The target is a cupin from Bacteroidota, possibly one domain of a larger protein: MYIREAIEFNPHKPTVLVIKKTDTLKMFCVALCKNQLLKKHQAKVPSFLLVLKGSVDFLIGEERITLRELETFQIPVHVDHEVSGLFDENIILITQELD

The starting design is an 85-residue minibinder: MDVEAAKERLREVLGDLADSFIDFLDRAEEEGDLDDEEEFRDAFVQFAQIQYAIKDKEAEELYDAFEEMLGGNADEFKERVKALQ

The two are predicted to dock like this:
């Protein structure tokens, strides 16, 4: 799979590209246009974020963390967070290990 | 929507698989997302996309099935949720 060609951007909402999904692993990309939000939510399992393209603001608790291309972040379980795209086109890869 | 009735219906239809949806409904209630149908739909779709790692279209179809469950027919919703495990 070539993520650059397979990924789609929608100006009205975030989009998901599934990379790999098994009983123990979920890997998917989220595509965000500029200023587009993954609205505030919590992860139920430990989640690893990698910025594949562009840059995102990651809001967690009261903190704002700017993540640049190829930066990583470990998302803690049960903590409110929100992600917004800073460039015209932004792609994050989320990896989750399931029990 | 009557949130407590929806939670009860979710437990009846899904058993243990209802927990994620019940948590989502509690979150949506706290954020005021239950006040407007379009806002609730958008919140549900994002929840489903992230929870199950699925595309927008698949999440929208799950929302439609969720509405049918609230209307009395839970067959499609139950089947879709089981398939997403």
């Amino acid at each position: 799979m070539y993520i650059r060609e397979a990924i789609e951007f929608n100006p009205h909402k975030p989009t998901v590209l599934v990379i790999k999904k098994t009983d123990t692993l979920k890997m998917f990309c989220v595509a965000l246009c500029k200023n587009q939000l993954l609205k505030k939510h919590q992860a139920k399992v430990p989640s690893f974020l990698l910025v594949l393209k562009g840059s995102v603001d990651f809001l967690i608790g009261e903190e704002r963390i700017t993540l640049r291309e190829l930066e990583t972040f470990q998302i803690p379980v049960h903590v409110d967070h929100e992600v917004s795209g800073l460039f015209d086109e932004n792609i994050i890869l989320i990896t989750q290990e399931l029990d | 929507m009557d949130v407590e009735a929806a939670k009860e219906r979710l437990r009846e239809v899904l058993g243990d698989l209802a927990d994620s949806f019940i948590d989502f409904l509690d979150r949506a209630e706290e954020e005021g997302d239950l006040d407007d149908e379009e806002e609730f739909r958008d919140a549900f779709v994002q929840f489903a996309q992230i929870q199950y790692a699925i595309k927008d279209k698949e999440a929208e179809e799950l929302y439609d099935a969720f509405e049918e469950m609230l209307g009395g027919n839970a067959d499609e919703f139950k089947e879709r949720v089981k398939a997403l495990q």

The site combines strands, which carry the target's Val16, Phe28 and Leu38, with loops rich in lysine. The binder's third helix and the loop after it lie against the strands. Its second helix forms salt bridges with target Lys40, Lys44 and Asp80, and its fourth with target Lys13.

All structures and binding outcomes here are computed predictions, not measurements. Each mutant carries edits to the binder and is compared with the parent, the best design up to that point.

In silico, Ile22Asp should leave affinity about the same. Neither side chain makes steady contact with the target from this second-helix position, which probably explains why a new charge is tolerated. The starting design remains the parent.

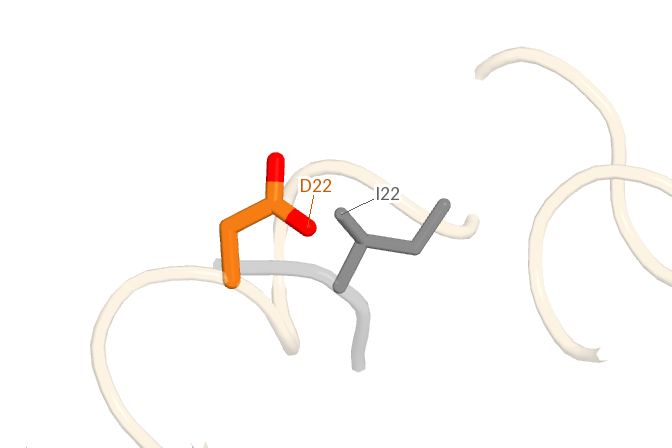
Ile22Asp is shown with the old side chain gray and the new one orange; target residues, blue in the close-ups, are too distant to appear here. In every panel, a dashed line is a polar contact in that particular model; the text follows the consensus of the predictions, so the two can differ.

Glu31His with Ala53Lys seems to diminish predicted affinity. The mutant cannot be placed reliably, so only the old contacts offer clues. Glu31 pairs with target Lys40, while Ala53 rests on target Phe28 and hydrogen-bonds through its backbone to target Lys21. Removing an acid and adding a base may both be costly among so many lysines.

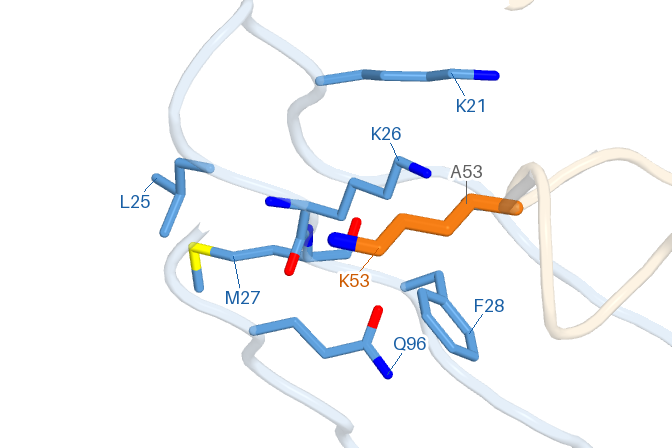
Ala53Lys is laid onto the parent's pose near target Lys21, Lys26 and Phe28.

Assuming the binder acquires Arg27Phe, Gln49Ile and Ala53Lys, the complex is predicted to be far less stable. Again its geometry is uncertain. Phenylalanine cannot reproduce the salt bridge from Arg27 to target Asp80, and isoleucine puts a branched side chain where Gln49 meets target Val16. Ala53Lys is common to this mutant and the previous one, making it a suspect, though it is never tested alone.

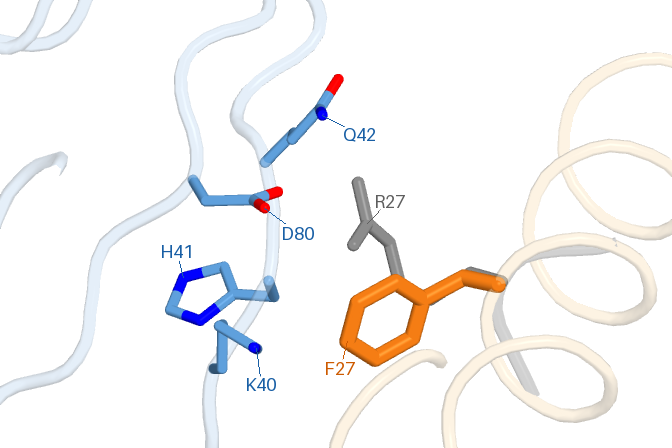
Arg27Phe is laid onto the parent's pose beside target Lys40, His41, Gln42 and Asp80.

The Arg27His mutant's modelled binding outperforms the parent's. Arginine lies against target Gln42 and pairs with Asp80; histidine hydrogen-bonds to the same aspartate and nestles against target Lys40 and His41. A compact, mostly neutral ring may suit this basic loop better than a long cation. Elsewhere, binder Asp33 gains a salt bridge to target Lys39 and Gln46 a bond to the backbone of target Leu37, although Ala53 loses its bond to target Lys21. This mutant becomes the parent.

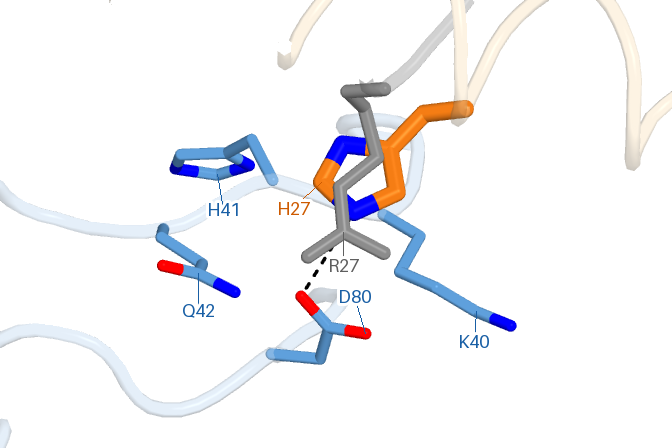
Arg27His is shown with target Lys40, His41, Gln42 and Asp80.

Once Gln46Asn and Asp56Glu are made, the binder is expected to grip more loosely than the parent. Gln46, in the third helix, touches target Leu38 and hydrogen-bonds to the backbone of Leu37 and Lys39. Asparagine, one carbon shorter, bonds to the backbone of target Pro14 instead. Glu56 keeps the salt bridge to target Lys13, so lost reach at position 46 is the likelier cause.

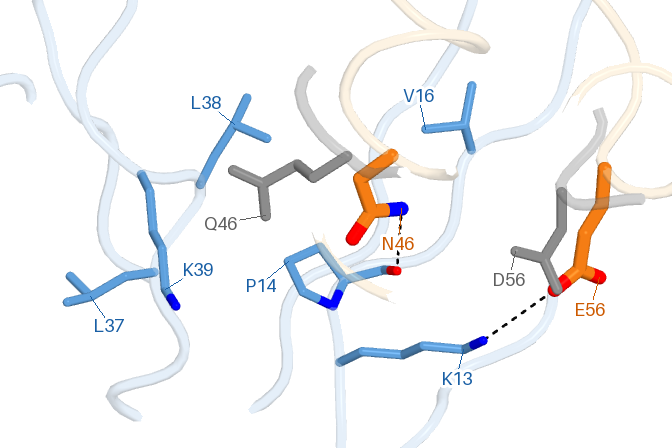
Gln46Asn and Asp56Glu are shown with target Lys13, Pro14, Leu37, Leu38 and Lys39.

In silico, Ile50Phe with Glu60Ile should lower affinity. Ile50 sits against target Phe28, whereas phenylalanine meets target Val16, Val30 and Leu38. In the fourth helix, isoleucine gives up the faint contact of Glu60 with target Lys13. The ring may be too bulky, or the charge may be missed; the pair does not distinguish these explanations.

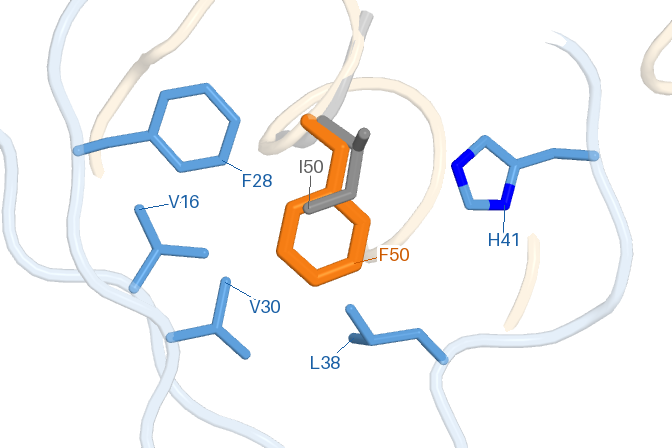
Ile50Phe is shown among target Val16, Phe28, Val30 and Leu38.

Ile54Met seems to reduce predicted affinity. Both loop side chains only graze target Val16 and Val18, and methionine no longer brushes target Lys21. This small local difference hardly explains the result. Farther away, binder Asp56 loses its salt bridge to target Lys13 and binder Glu31 approaches the like-charged target Asp80, which may contribute.

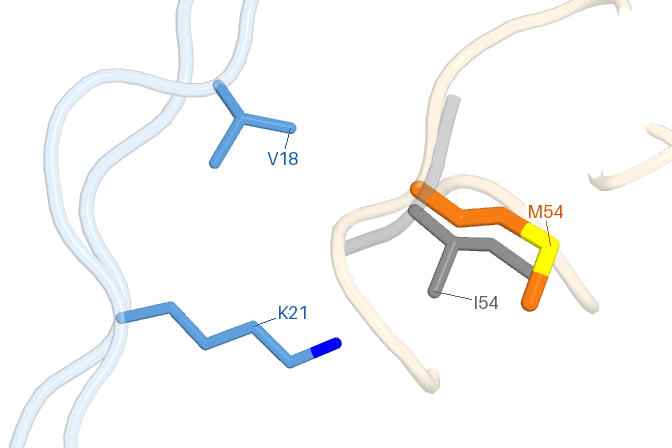
Ile54Met is shown beside target Val18 and Lys21.

With Asp33Glu and Gln46Tyr, the modelled complex is far less stable. Glu33 does not keep the salt bridge to target Lys39. Tyrosine lies against target Val16 and Leu38 but lacks glutamine's bonds to the target backbone. The whole binder shifts, separating its His27 from its hydrogen-bond partner, target Asp80, and its Ala53 from target Phe28. Either edit may have removed a contact that holds the binder in register.

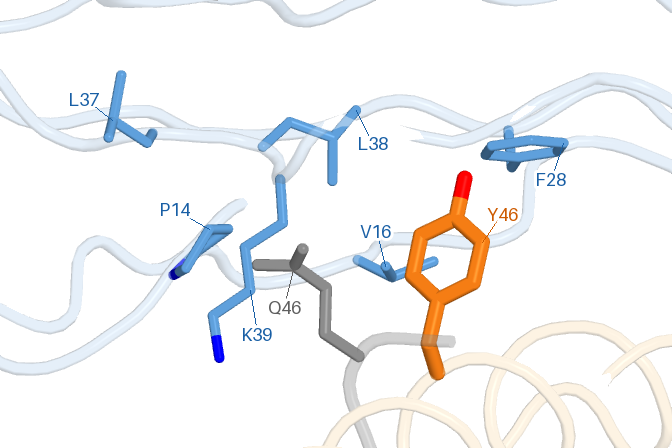
Gln46Tyr is shown with target Val16, Leu37, Leu38 and Lys39.

The predicted binding of the Asp56Glu mutant parallels that of the parent, which is retained. Either acid pairs with target Lys13, whose flexible side chain can presumably accommodate the extra carbon. This strengthens the case against Gln46Asn in the earlier double mutant.

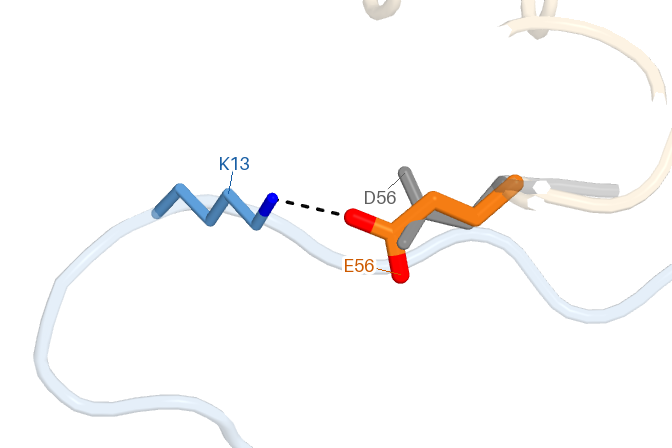
Asp56Glu is shown beside target Lys13.

Once Glu30Gln, Glu31Asn and Ile54Lys are made, the binder is expected to hold the target far more loosely. No dependable arrangement emerges. In the parent, both glutamates skim target Lys40, and Ile54 lies near target Lys21. All three edits make the binder more positive, so poorer charge complementarity is a plausible cause.

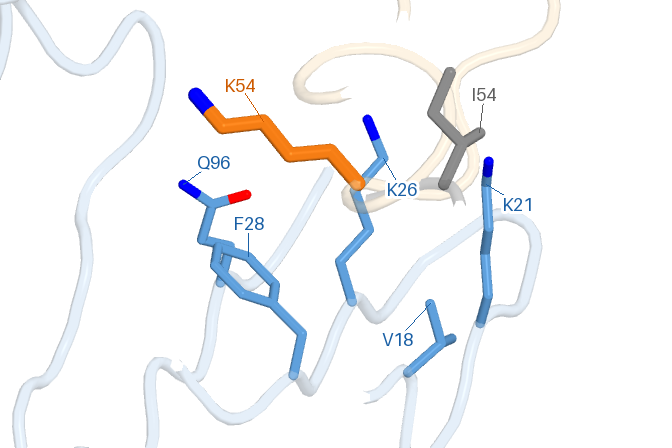
Ile54Lys is laid onto the parent's pose near target Val18, Lys21 and Lys26.

In silico, Ile54Glu with Asp56Glu should not appreciably alter affinity. Glu54 trades isoleucine's light contacts for a salt bridge to target Lys21, and Glu56 still pairs with target Lys13. The new ion pair may only repay the cost of taking those charges out of water. The parent is unchanged.

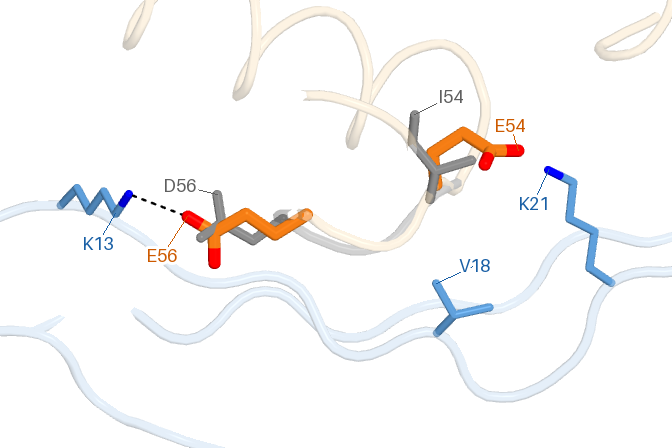
Ile54Glu and Asp56Glu are shown with target Lys13, Val18 and Lys21.

Ala43Leu, Ile50Met and Ala53Thr together seem to diminish computed affinity. Leu43 presses on target Lys39, which alanine only brushes, and Met50 keeps the contact with target Phe28. Thr53 adds target Val18 and Lys21 to alanine's contacts with Lys26 and Phe28. However, the links from binder His27 to target Asp80 and from binder Asp33 to target Lys39 break, suggesting that added bulk displaces useful polar pairs.

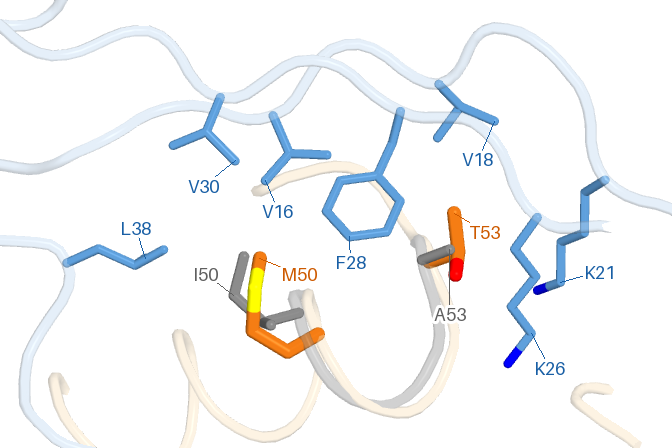
Ala53Thr and Ile50Met are shown with target Val18, Lys21, Lys26, Phe28 and Leu38.

Assuming the binder acquires Gln49Glu, the complex is predicted to be less stable. Both side chains rest on target Val16, and binder Gln46 loses its bond to target Leu37. Valine offers a carboxylate no partner, so negative charge appears to be a liability here even on a lysine-rich target.

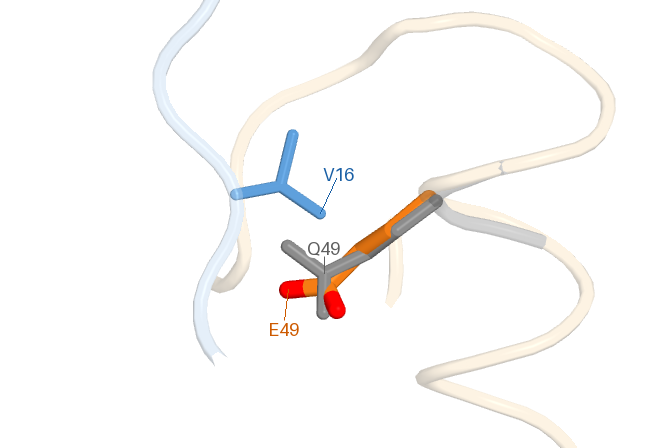
Gln49Glu is shown against target Val16.

The mutant combining Ile50Val and Lys55Glu surpasses the parent in modelled binding. The smaller Val50 touches target Phe28, Leu38 and His41 only lightly. Where Lys55 just grazes target Val18, Glu55 lies along Leu17 and Val18 and hydrogen-bonds to the Val18 backbone. Binder Ala53 regains its bond to target Lys21, while Gln46 loses that to target Leu37. The new contacts point toward Glu55, though neither edit is isolated. Both pass into the new parent.

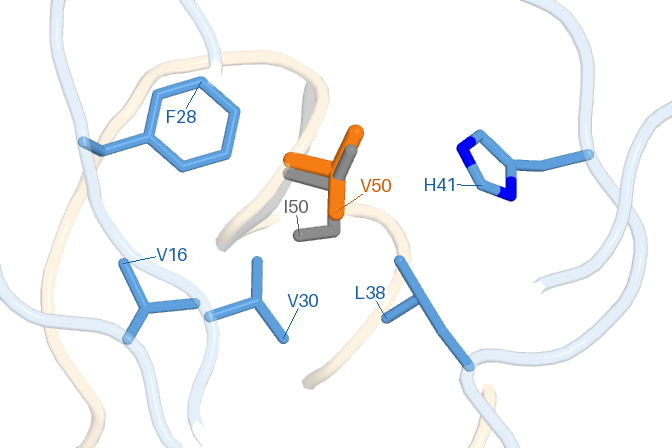
Ile50Val is shown among target Val16, Phe28, Val30, Leu38 and His41.

Once His27Arg, Asp33Leu and Glu55Asn are made, the predicted grip is looser than the parent's. Arg27 restores the salt bridge to target Asp80, but arginine has already compared poorly with histidine. Leu33 cannot pair with target Lys39, and Asn55 merely skirts target Val16 and Val18, without the backbone bond. Binder Asp56 also loses its salt bridge to target Lys13. Any of these changes could contribute.

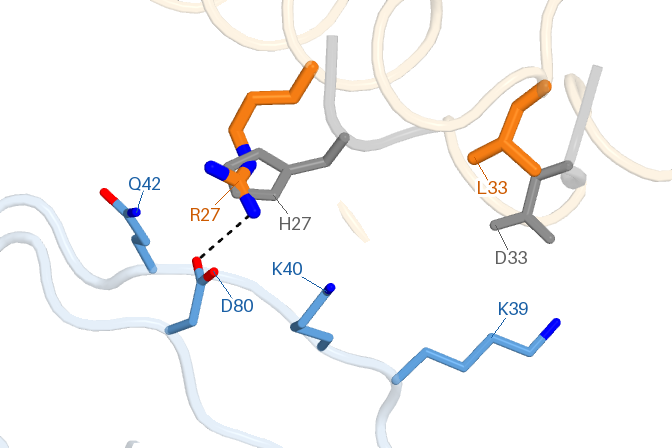
His27Arg and Asp33Leu are shown with target Lys39, Lys40, Gln42 and Asp80.

In silico, Ile22Asp, Glu31Asp and Gln49Met together should raise affinity. Asp22 again makes no steady contact. Asp31 gives up the salt bridge to target Lys40 and only brushes Lys39, while binder His27 gains a hydrogen bond to the Lys40 backbone. Met49 rests on target Val16, a natural partner for a flexible nonpolar side chain and consistent with glutamate's poor showing there. The credit cannot be divided, and all three edits are kept.

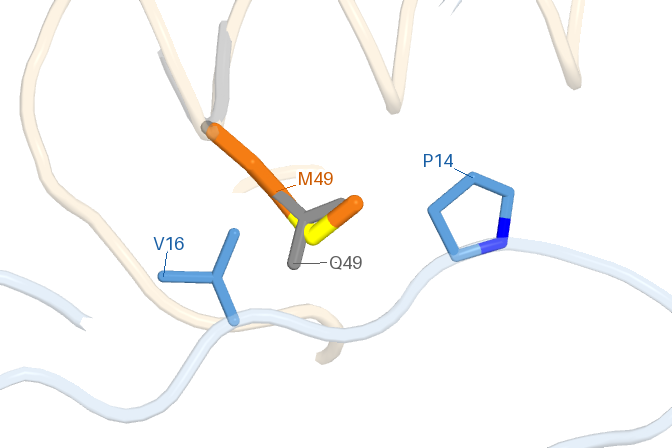
Gln49Met is shown with target Pro14 and Val16.

This mutant is the best design overall, carrying Ile22Asp, Arg27His, Glu31Asp, Gln49Met, Ile50Val and Lys55Glu. It is predicted to bind far better than the starting design, with a confidently modelled interface.

Its sequence is: MDVEAAKERLREVLGDLADSFDDFLDHAEEDGDLDDEEEFRDAFVQFAMVQYAIEDKEAEELYDAFEEMLGGNADEFKERVKALQ

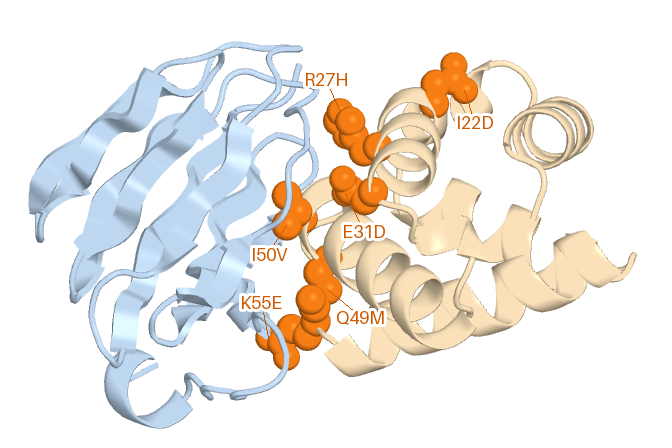
The final complex has the target in pale blue, the binder in pale orange and the side chains that differ from the start as orange spheres.

The predictions favor a binder with modest nonpolar side chains on the target's strands: Met49 on target Val16, Val50 by target Leu38, and Ala53 against target Lys26 and Phe28. Hydrogen bonds to the target backbone appear to position this core, from Gln46 to target Lys39, Glu55 to target Val18, and His27 to target Lys40. His27, which also bonds to target Asp80, is the only improvement shown by a single edit.

Around the core, the predictions favor acids facing lysines: binder Asp23 with target Lys44, Asp33 with target Lys39, and Asp56 and Glu60 with target Lys13. Either acid serves at position 56. They disfavor a carboxylate at position 49 and methionine at 54. On the weaker evidence of combined edits, they also argue against lysine at 53 or 54, larger side chains at 50 or 53, and replacing Asp33 or Gln46.